The target is a DUF1642 domain-containing protein from Salicibibacter, possibly just one domain of it: MEIKKPVLTKEQAECLDYWGRWDRIKDEMVLQHLSKKWGSKEDKCLNDLSNKDFITAVYYGYEVEKTPEEAAKQYYDCLSNGQRFSVTKTLNILGIEVGGINKDVGE

Our starting binder is an 88-residue miniprotein: MDASEEIKKVKRLAKDNPRAVRKLEDLAEALSEREKKGKTDKEADVLALVSQAAGYIISAKSSDSPESEEKIMEAEFLIDLAILQLEN

Computed backbone of the complex, before any changes:
């Protein structure tokens, strides 16, 4: 049986990356979510996750939501050179800049 | 010692743990807002939780990894719980 990984916001993912480092803490964070929820501004974004999605993310893993720009870059990277030229030209005509397509990526 | 003073003491104790400091700042803000409304009924509960969190922070300072990190996380759970006490 395959478990479908939830898609988290970048903020939620940062919280789980912090809390989920240790197996004992994983169990405690699940108890926190199920019974009391999160109170601080730092962790309040976790309250948006259902119990099922939270438990799945903690024990089985998760994926992180992509920005429209990241999704566009991923699509672009799968294209032929001719197709890439068409995408770049269209973005330039519309005045839209996407890092890794028609805008230099900062270091 | 009242809860406000204990929070300040624990913030100094937790200076090397930025997440704990930020959560203690959240707690201080929530306590202050509640006091402005004339509500003091949760101060003892908050004081107890923050004092318990301080115990974990002190113990973490004499612990090796991963116990040190786990103890800081225990303190963070208690601070979150203290904030939730103030939400009624």
């Amino acid at each position: 049986m395959e478990i479908k990984k939830p898609v988290l916001t970048k903020e939620q993912a940062e919280c789980l990356d912090y809390w989920g480092r240790w197996d004992r803490i994983k169990d405690e964070m699940v108890l926190q979510h199920l019974s009391k929820k999160w109170g601080s501004k730092e962790d309040k974004c976790l309250n948006d996750l259902s119990n099922k999605d939270f438990i799945t993310a903690v024990y089985y893993g998760y994926e992180v939501e992509k920005t429209p720009e990241e999704a566009a870059k991923q699509y672009y990277d799968c294209l032929s050179n001719g197709q890439r030229f068409s995408v770049t030209k269209t973005l330039n005509i519309l005045g839209i800049e996407v890092g890794g397509i028609n805008k230099d990526v900062g270091e | 010692m009242d809860a406000s003073e204990e929070i300040k003491k624990v913030k100094r104790l937790a200076k090397d743990n930025p997440r704990a400091v930020r959560k203690l700042e959240d707690l201080a803000e929530a306590l202050s807002e509640r006091e402005k409304k004339g509500k003091t009924d949760k101060e003892a509960d908050v004081l107890a939780l923050v004092s318990q969190a301080a115990g974990y922070i002190i113990s973490a300072k004499s612990s090796d990894s991963p116990e040190s990190e786990e103890k800081i996380m225990e303190a963070e759970f208690l601070i979150d719980l203290a904030i939730l006490q103030l939400e009624n």

The site is largely helical. The target presents an aromatic and hydrophobic patch around Tyr18, Trp19, Trp22, Ile25 and Met29, and beside it a loop from Lys37 to Ser40 that leads into the charged Lys41, Glu42 and Asp43. The binder lays helix 4 across the patch and loop, while helix 2 meets the charged stretch. Every structure and outcome we will see is computed, with none measured.

## Design 1: positions 29 and 74

Given p.Glu29Val/p.Glu74Tyr, the model expects diminished binding. In the starting binder, our working design, Glu29 forms a salt bridge with the target's Lys41, and Glu74 sits near the target's like-charged Glu28. Valine cannot keep that bridge, and tyrosine trades charge for bulk. The new complex has no reliable pose, so we cannot say which replacement matters.

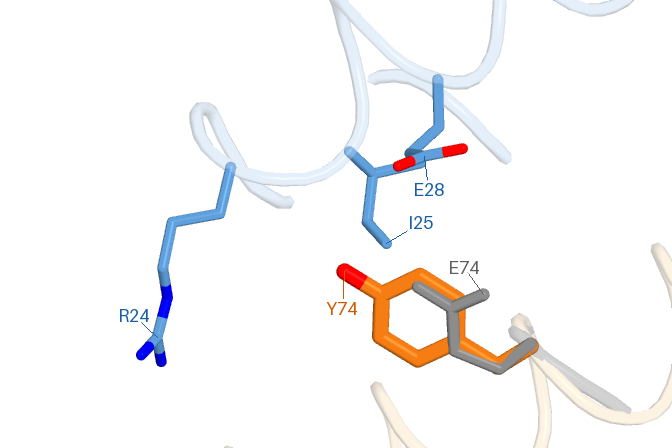
The replacement p.Glu74Tyr near target Arg24, Ile25 and Glu28, with the old side chain gray, the new one orange and target residues blue. Here and below, any dashes link polar atoms that lie close in one sampled model; the description keeps to bonds found in a majority of the models.

## Design 2: position 80

If the binder takes on p.Asp80His, its engagement is predicted to be severely impaired. Asp80 hydrogen-bonds to the target's loop, at the backbone of Gly39 and Ser40 and the Ser40 side chain, though it lies close to the negative Asp43. With histidine, the binder cannot be placed with confidence. Perhaps a rigid ring fits this loop poorly.

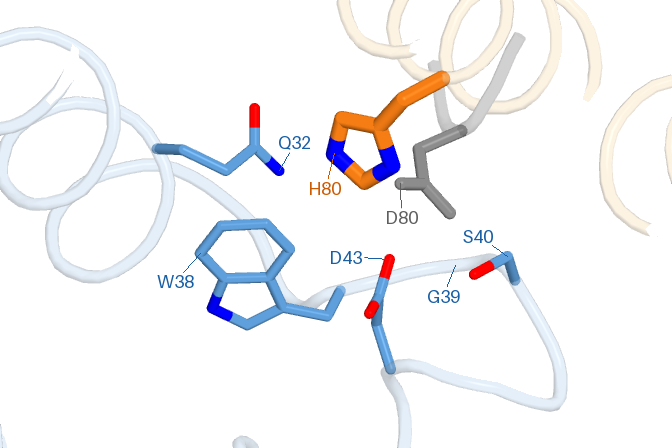
The replacement p.Asp80His beside target Trp38, Gly39, Ser40 and Asp43.

## Design 3: position 23

Relative to the working design, p.Lys23Leu is predicted to bind worse. Lys23, on helix 2, rests against the target's Ser40 and pairs with its Asp43. Leucine keeps the packing but loses the salt bridge, and the binder's Asp80 also rearranges its contacts. The suggestion is that Asp43 needs a polar partner here.

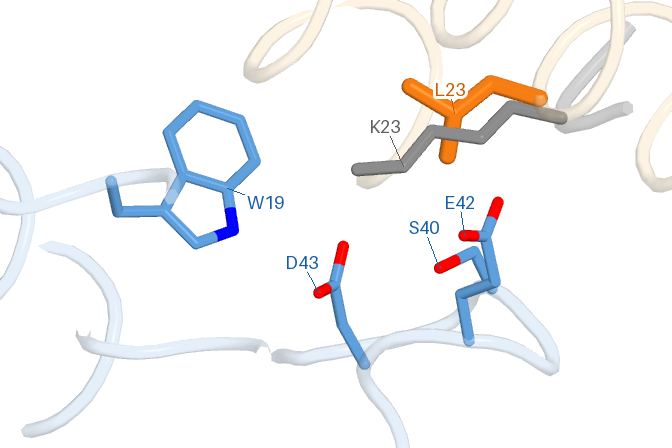
The replacement p.Lys23Leu with target Ser40, Glu42 and Asp43.

## Design 4: positions 69 and 76

Given p.Glu69Ser/p.Glu76Asp, we expect greatly diminished binding. Glu69 leans on the target's Trp22, while Glu76 lies against its Tyr18 and Trp19 and hydrogen-bonds to the tyrosine. Both replacements shorten the side chain, and no dependable pose emerges. Lost reach toward the aromatic rings is a plausible cause, at either position.

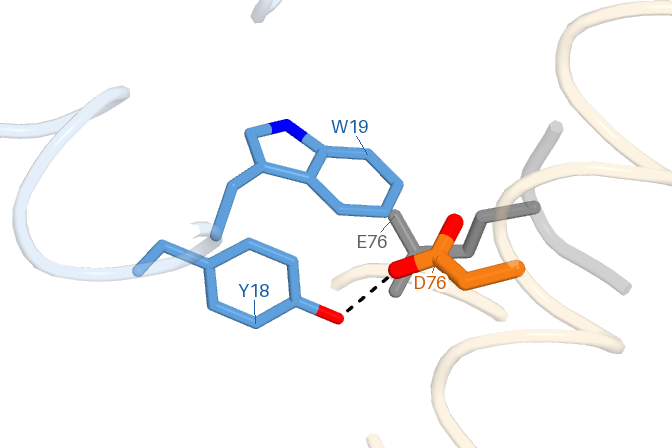
The replacement p.Glu76Asp beside target Tyr18 and Trp19.

## Design 5: positions 73 and 80

With p.Met73Arg/p.Asp80Ala, engagement is expected to be badly impaired. Met73 nestles among the target's Tyr18, Trp19, Trp22 and Ile25, a greasy setting for a charged arginine. Alanine, meanwhile, has no side chain able to hydrogen-bond to the loop. Either could explain why the model finds no convincing arrangement.

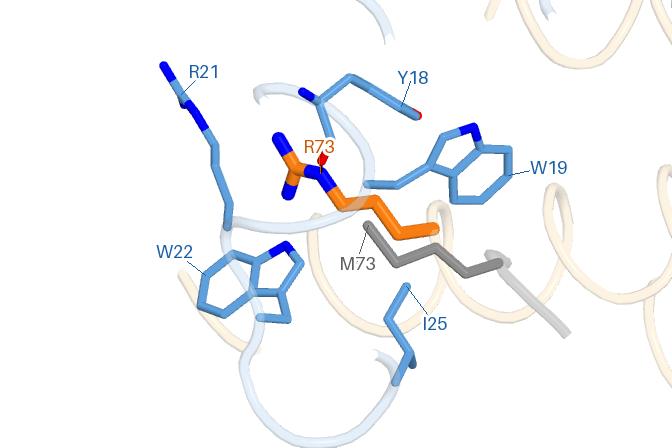
The replacement p.Met73Arg among target Tyr18, Trp19, Trp22 and Ile25.

## Design 6: positions 22 and 77

Compared with the working design, p.Arg22Leu/p.Phe77Arg is predicted to bind far worse. The binder's Arg22 pairs with the target's Glu42, and Phe77 fills a pocket lined by target Trp19, Ile25, Glu28, Met29, Gln32 and Trp38. The pose becomes uncertain. We have removed a salt bridge and put charge into a largely nonpolar pocket, and both may contribute.

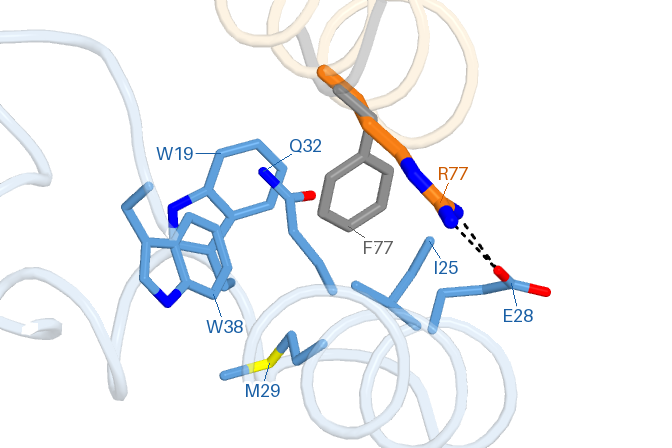
The replacement p.Phe77Arg among target Trp19, Ile25, Met29 and Trp38.

## Design 7: position 80

Given p.Asp80Gln, the model expects improved binding. Glutamine keeps aspartate's hydrogen bonds to the backbone of target Gly39 and Ser40, and adds packing against Trp38 and Ser40. Notice the target's Asp43: formerly a like-charged neighbor, it is now a hydrogen-bond partner, and its close approach to the binder's Glu76 also disappears. A flexible, neutral amide seems to satisfy the loop without repulsion, where histidine's ring apparently could not. This becomes the working design.

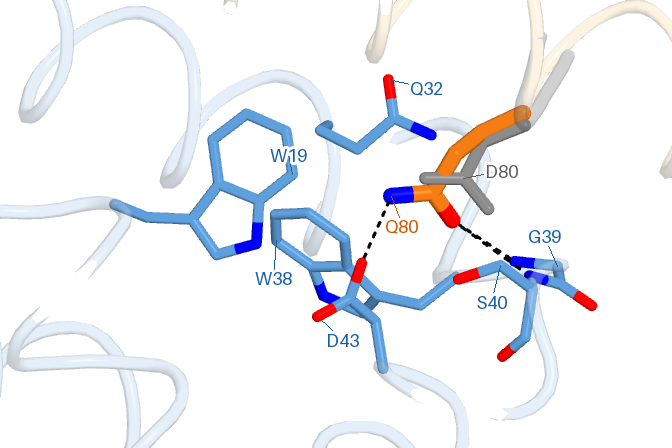
The replacement p.Asp80Gln with target Trp38, Gly39, Ser40 and Asp43.

## Design 8: positions 76 and 77

If the binder takes on p.Glu76Met/p.Phe77Leu, its modelled engagement is impaired. Methionine still lies against the target's Tyr18 and Trp19 but gives up the hydrogen bond to Tyr18. Leucine, smaller than phenylalanine, no longer reaches target Ile25, Met29 or Gln32. The binder's Arg19 also swaps target Asp43 for Glu14. The cost could come from either replacement.

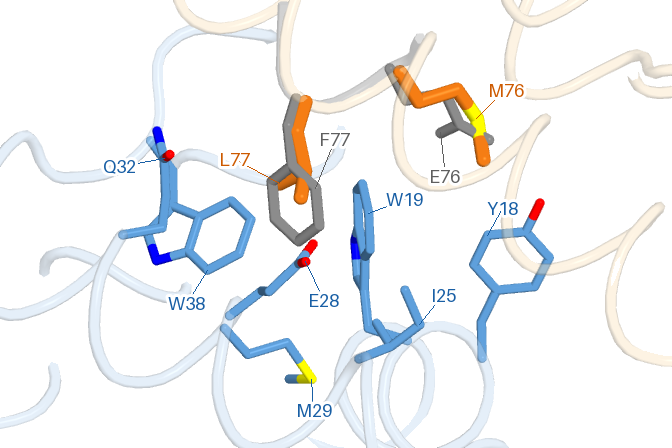
The replacements p.Glu76Met/p.Phe77Leu with target Tyr18, Trp19, Ile25, Met29 and Trp38.

## Design 9: positions 23 and 74

Relative to the working design, p.Lys23Arg/p.Glu74Lys is expected to bind much worse. Arg23 leaves the target's Ser40 for Trp19 and pairs with both Glu42 and Asp43, but the binder's Arg19 loses Asp43, and Gln80 loses the Ser40 backbone. Glu74, which pairs with target Arg24 in the working design, becomes a lysine facing that same positive charge. The added salt bridge apparently cannot offset these disturbances.

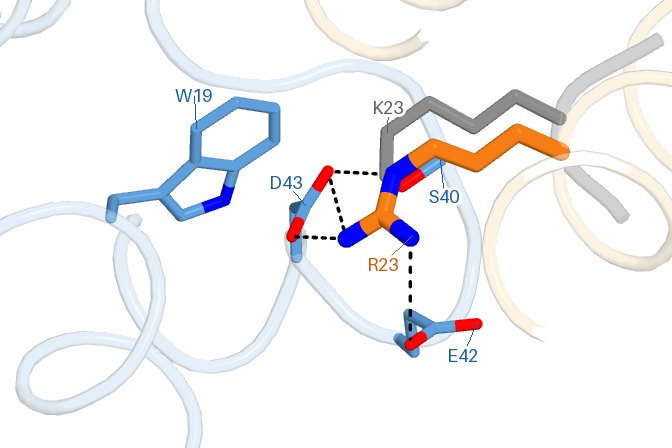
The replacement p.Lys23Arg with target Trp19, Ser40, Glu42 and Asp43.

## Design 10: positions 70 and 77

Given p.Glu70Ile/p.Phe77Met, the model expects essentially unaltered binding. Isoleucine stays on the target's Trp22 but loses Ile25 and the salt bridge to Arg24. Methionine holds target Trp19, Glu28 and Met29 while releasing Ile25, Gln32 and Trp38. The contacts do not explain why these losses cost so little. We keep the working design.

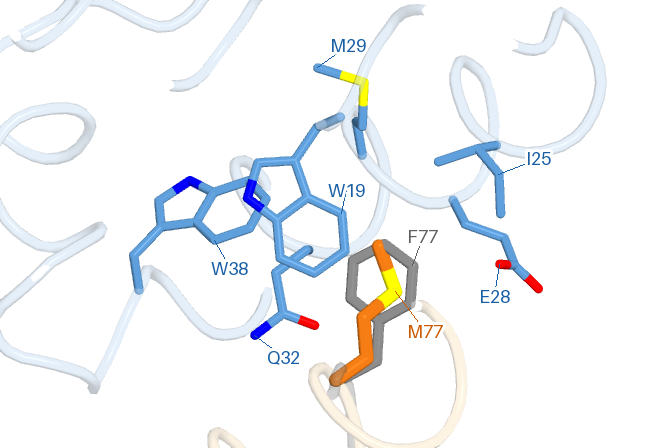
The replacement p.Phe77Met among target Trp19, Glu28, Met29 and Trp38.

## Design 11: position 23

With p.Lys23His, engagement is predicted to be preserved. Histidine rests on the target's Ser40 as lysine does, and exchanges the salt bridge to Asp43 for a hydrogen bond. Set beside leucine, this suggests that a polar link to Asp43 can suffice without a full charge. With no clear gain, Lys23 stays.

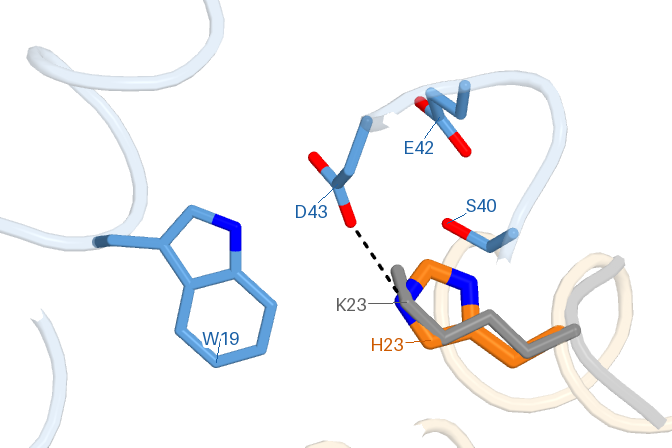
The replacement p.Lys23His with target Ser40, Glu42 and Asp43.

## Design 12: positions 76 and 80

Against the working design, p.Glu76Asp/p.Gln80Met is predicted to bind far worse. Aspartate may fall short of the target's Tyr18, and methionine lacks the amide that bonds to target Gly39, Ser40 and Asp43. No trustworthy pose results. Both designs containing Asp76 fare very poorly in prediction, but each carries another replacement, so its role stays unresolved.

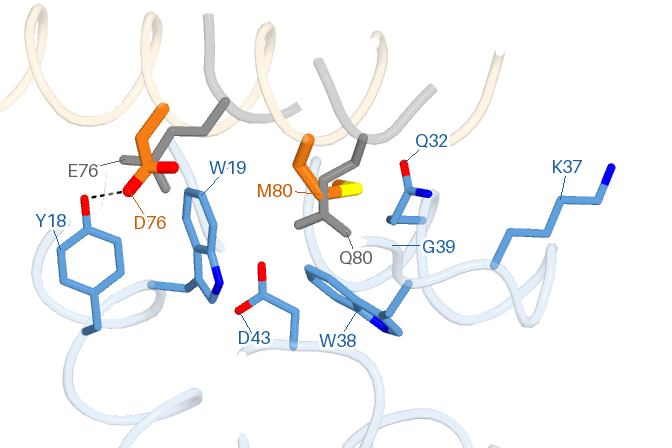
The replacements p.Glu76Asp/p.Gln80Met with target Tyr18, Trp19, Trp38, Gly39 and Asp43.

## Design 13: position 74

Given p.Glu74Arg, we expect diminished binding. This position lies between opposite charges on the target. Glutamate pairs with Arg24 and sits uneasily near Glu28; arginine reverses that, pairing with Glu28 and approaching Arg24. The trade looks even on paper, so the Arg24 side may matter more, which also fits the designs carrying lysine and tyrosine here.

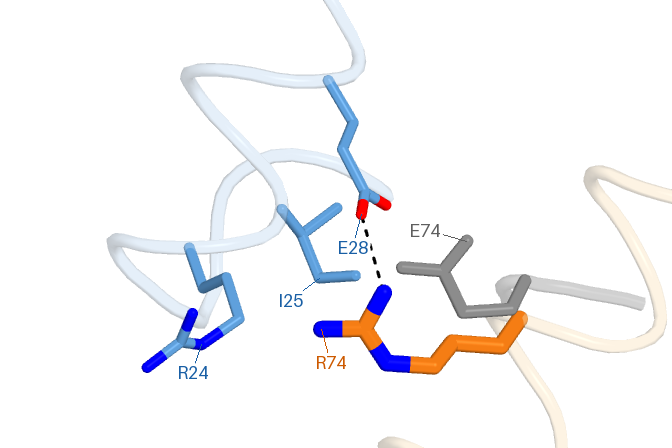
The replacement p.Glu74Arg near target Arg24, Ile25 and Glu28.

## Design 14: position 51

If the binder takes on p.Ser51Thr, its engagement is expected to be preserved. This residue is on helix 3, and neither serine nor threonine makes lasting contact with the target. The extra methyl group seems immaterial, and we retain serine.

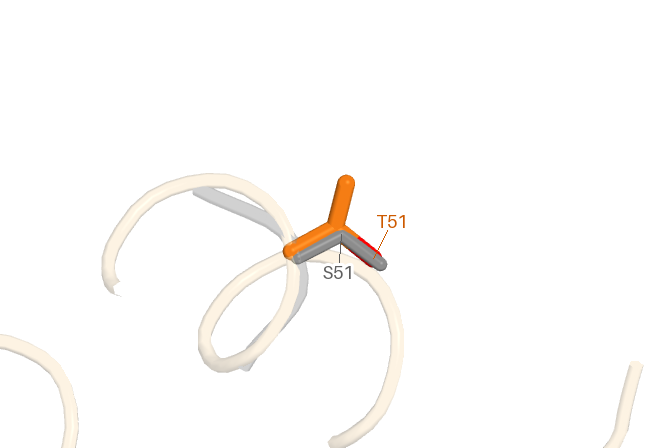
The replacement p.Ser51Thr, with no target residue near enough to draw.

## Design 15: positions 66 and 81

Relative to the working design, p.Pro66Glu/p.Leu81Asn is predicted to bind better. Glu66 lies against the target's Trp22, as proline did. Asn81 keeps leucine's contact with target Lys36 and adds a hydrogen bond to Gln32, so an amide appears to suit this polar edge. The binder's Glu69 also gains a salt bridge to target Arg21. We cannot divide the credit, and both replacements enter the working design.

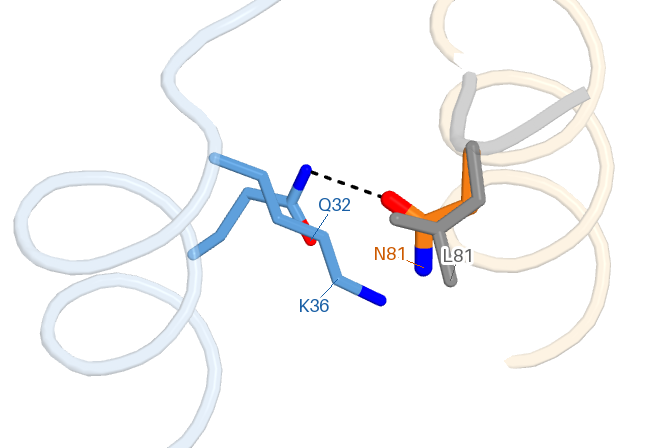
The replacement p.Leu81Asn beside target Gln32 and Lys36.

## Design 16: positions 19 and 22

Given p.Arg19Tyr/p.Arg22Pro, the model expects sharply diminished binding. The binder's Arg19 touches target Tyr18 and pairs with Glu42 and Asp43, while Arg22 also pairs with Glu42. Both positive charges go, and proline may distort helix 2 as well. Any of this could account for the lack of a credible pose.

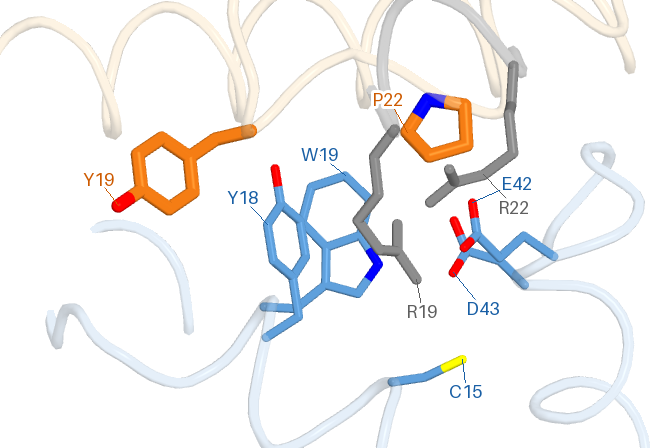
The replacements p.Arg19Tyr/p.Arg22Pro, laid onto the earlier design's pose, with target Tyr18, Glu42 and Asp43.

## Design 17: position 70

With p.Glu70Lys, the modelled engagement is preserved. Lysine still lies against the target's Trp22 and Arg24, but loses Ile25 and the salt bridge. The binder's Glu67 now pairs with Arg24 instead, which may compensate. Together with the isoleucine design, this suggests a tolerant position. We keep Glu70.

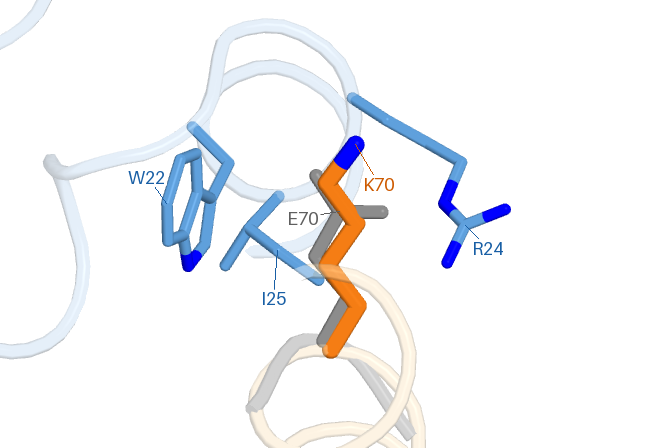
The replacement p.Glu70Lys with target Trp22, Arg24 and Ile25.

## Design 18: position 65

Compared with the working design, p.Ser65Gly is predicted to bind about the same. Neither residue, at the start of helix 4, has a persistent contact with the target, so the interface presumably has little to lose. Serine stays.

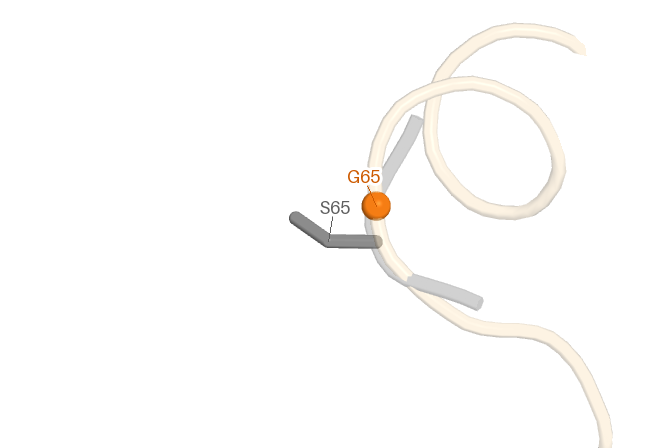
The replacement p.Ser65Gly, with no target residue close enough to show.

## What this target wants

The best design overall carries p.Pro66Glu/p.Asp80Gln/p.Leu81Asn: MDASEEIKKVKRLAKDNPRAVRKLEDLAEALSEREKKGKTDKEADVLALVSQAAGYIISAKSSDSEESEEKIMEAEFLIQNAILQLEN

Its modelled interface is confident, and it is predicted to bind far better than the starting binder.

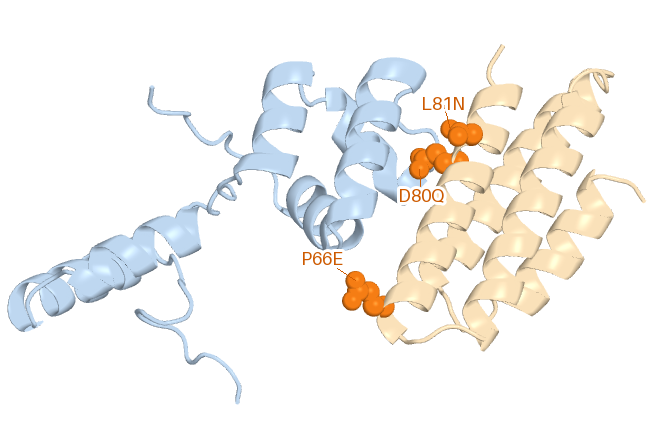
The whole final complex, with the target pale blue, the binder pale orange and the side chains that differ from the start as orange spheres.

On the binder's helix 4, the predictions favor hydrophobic side chains over the target's aromatic patch: methionine at 73 and phenylalanine at 77, where methionine is also tolerated alongside Ile70. They favor a glutamate at 76 that reaches target Tyr18, and keeping Glu74 near target Arg24. The clearest single lesson is glutamine at 80, a neutral amide that bonds to the target's loop and Asp43. Asn81 and Glu66 are favored as a pair.

On helix 2, the predictions favor keeping Arg19 and Arg22 opposite the target's Glu42 and Asp43, with lysine or histidine at 23 as a polar partner for Asp43. Binder positions 51, 65 and 70 accept the replacements tried with little predicted effect.

The predictions argue against histidine at 80, leucine at 23 and arginine at 74, each tested alone. On the less certain evidence of paired replacements, they also discourage charge at 73 or 77, a shorter side chain at 76, a nonpolar one at 80, and stripping helix 2 of its arginines.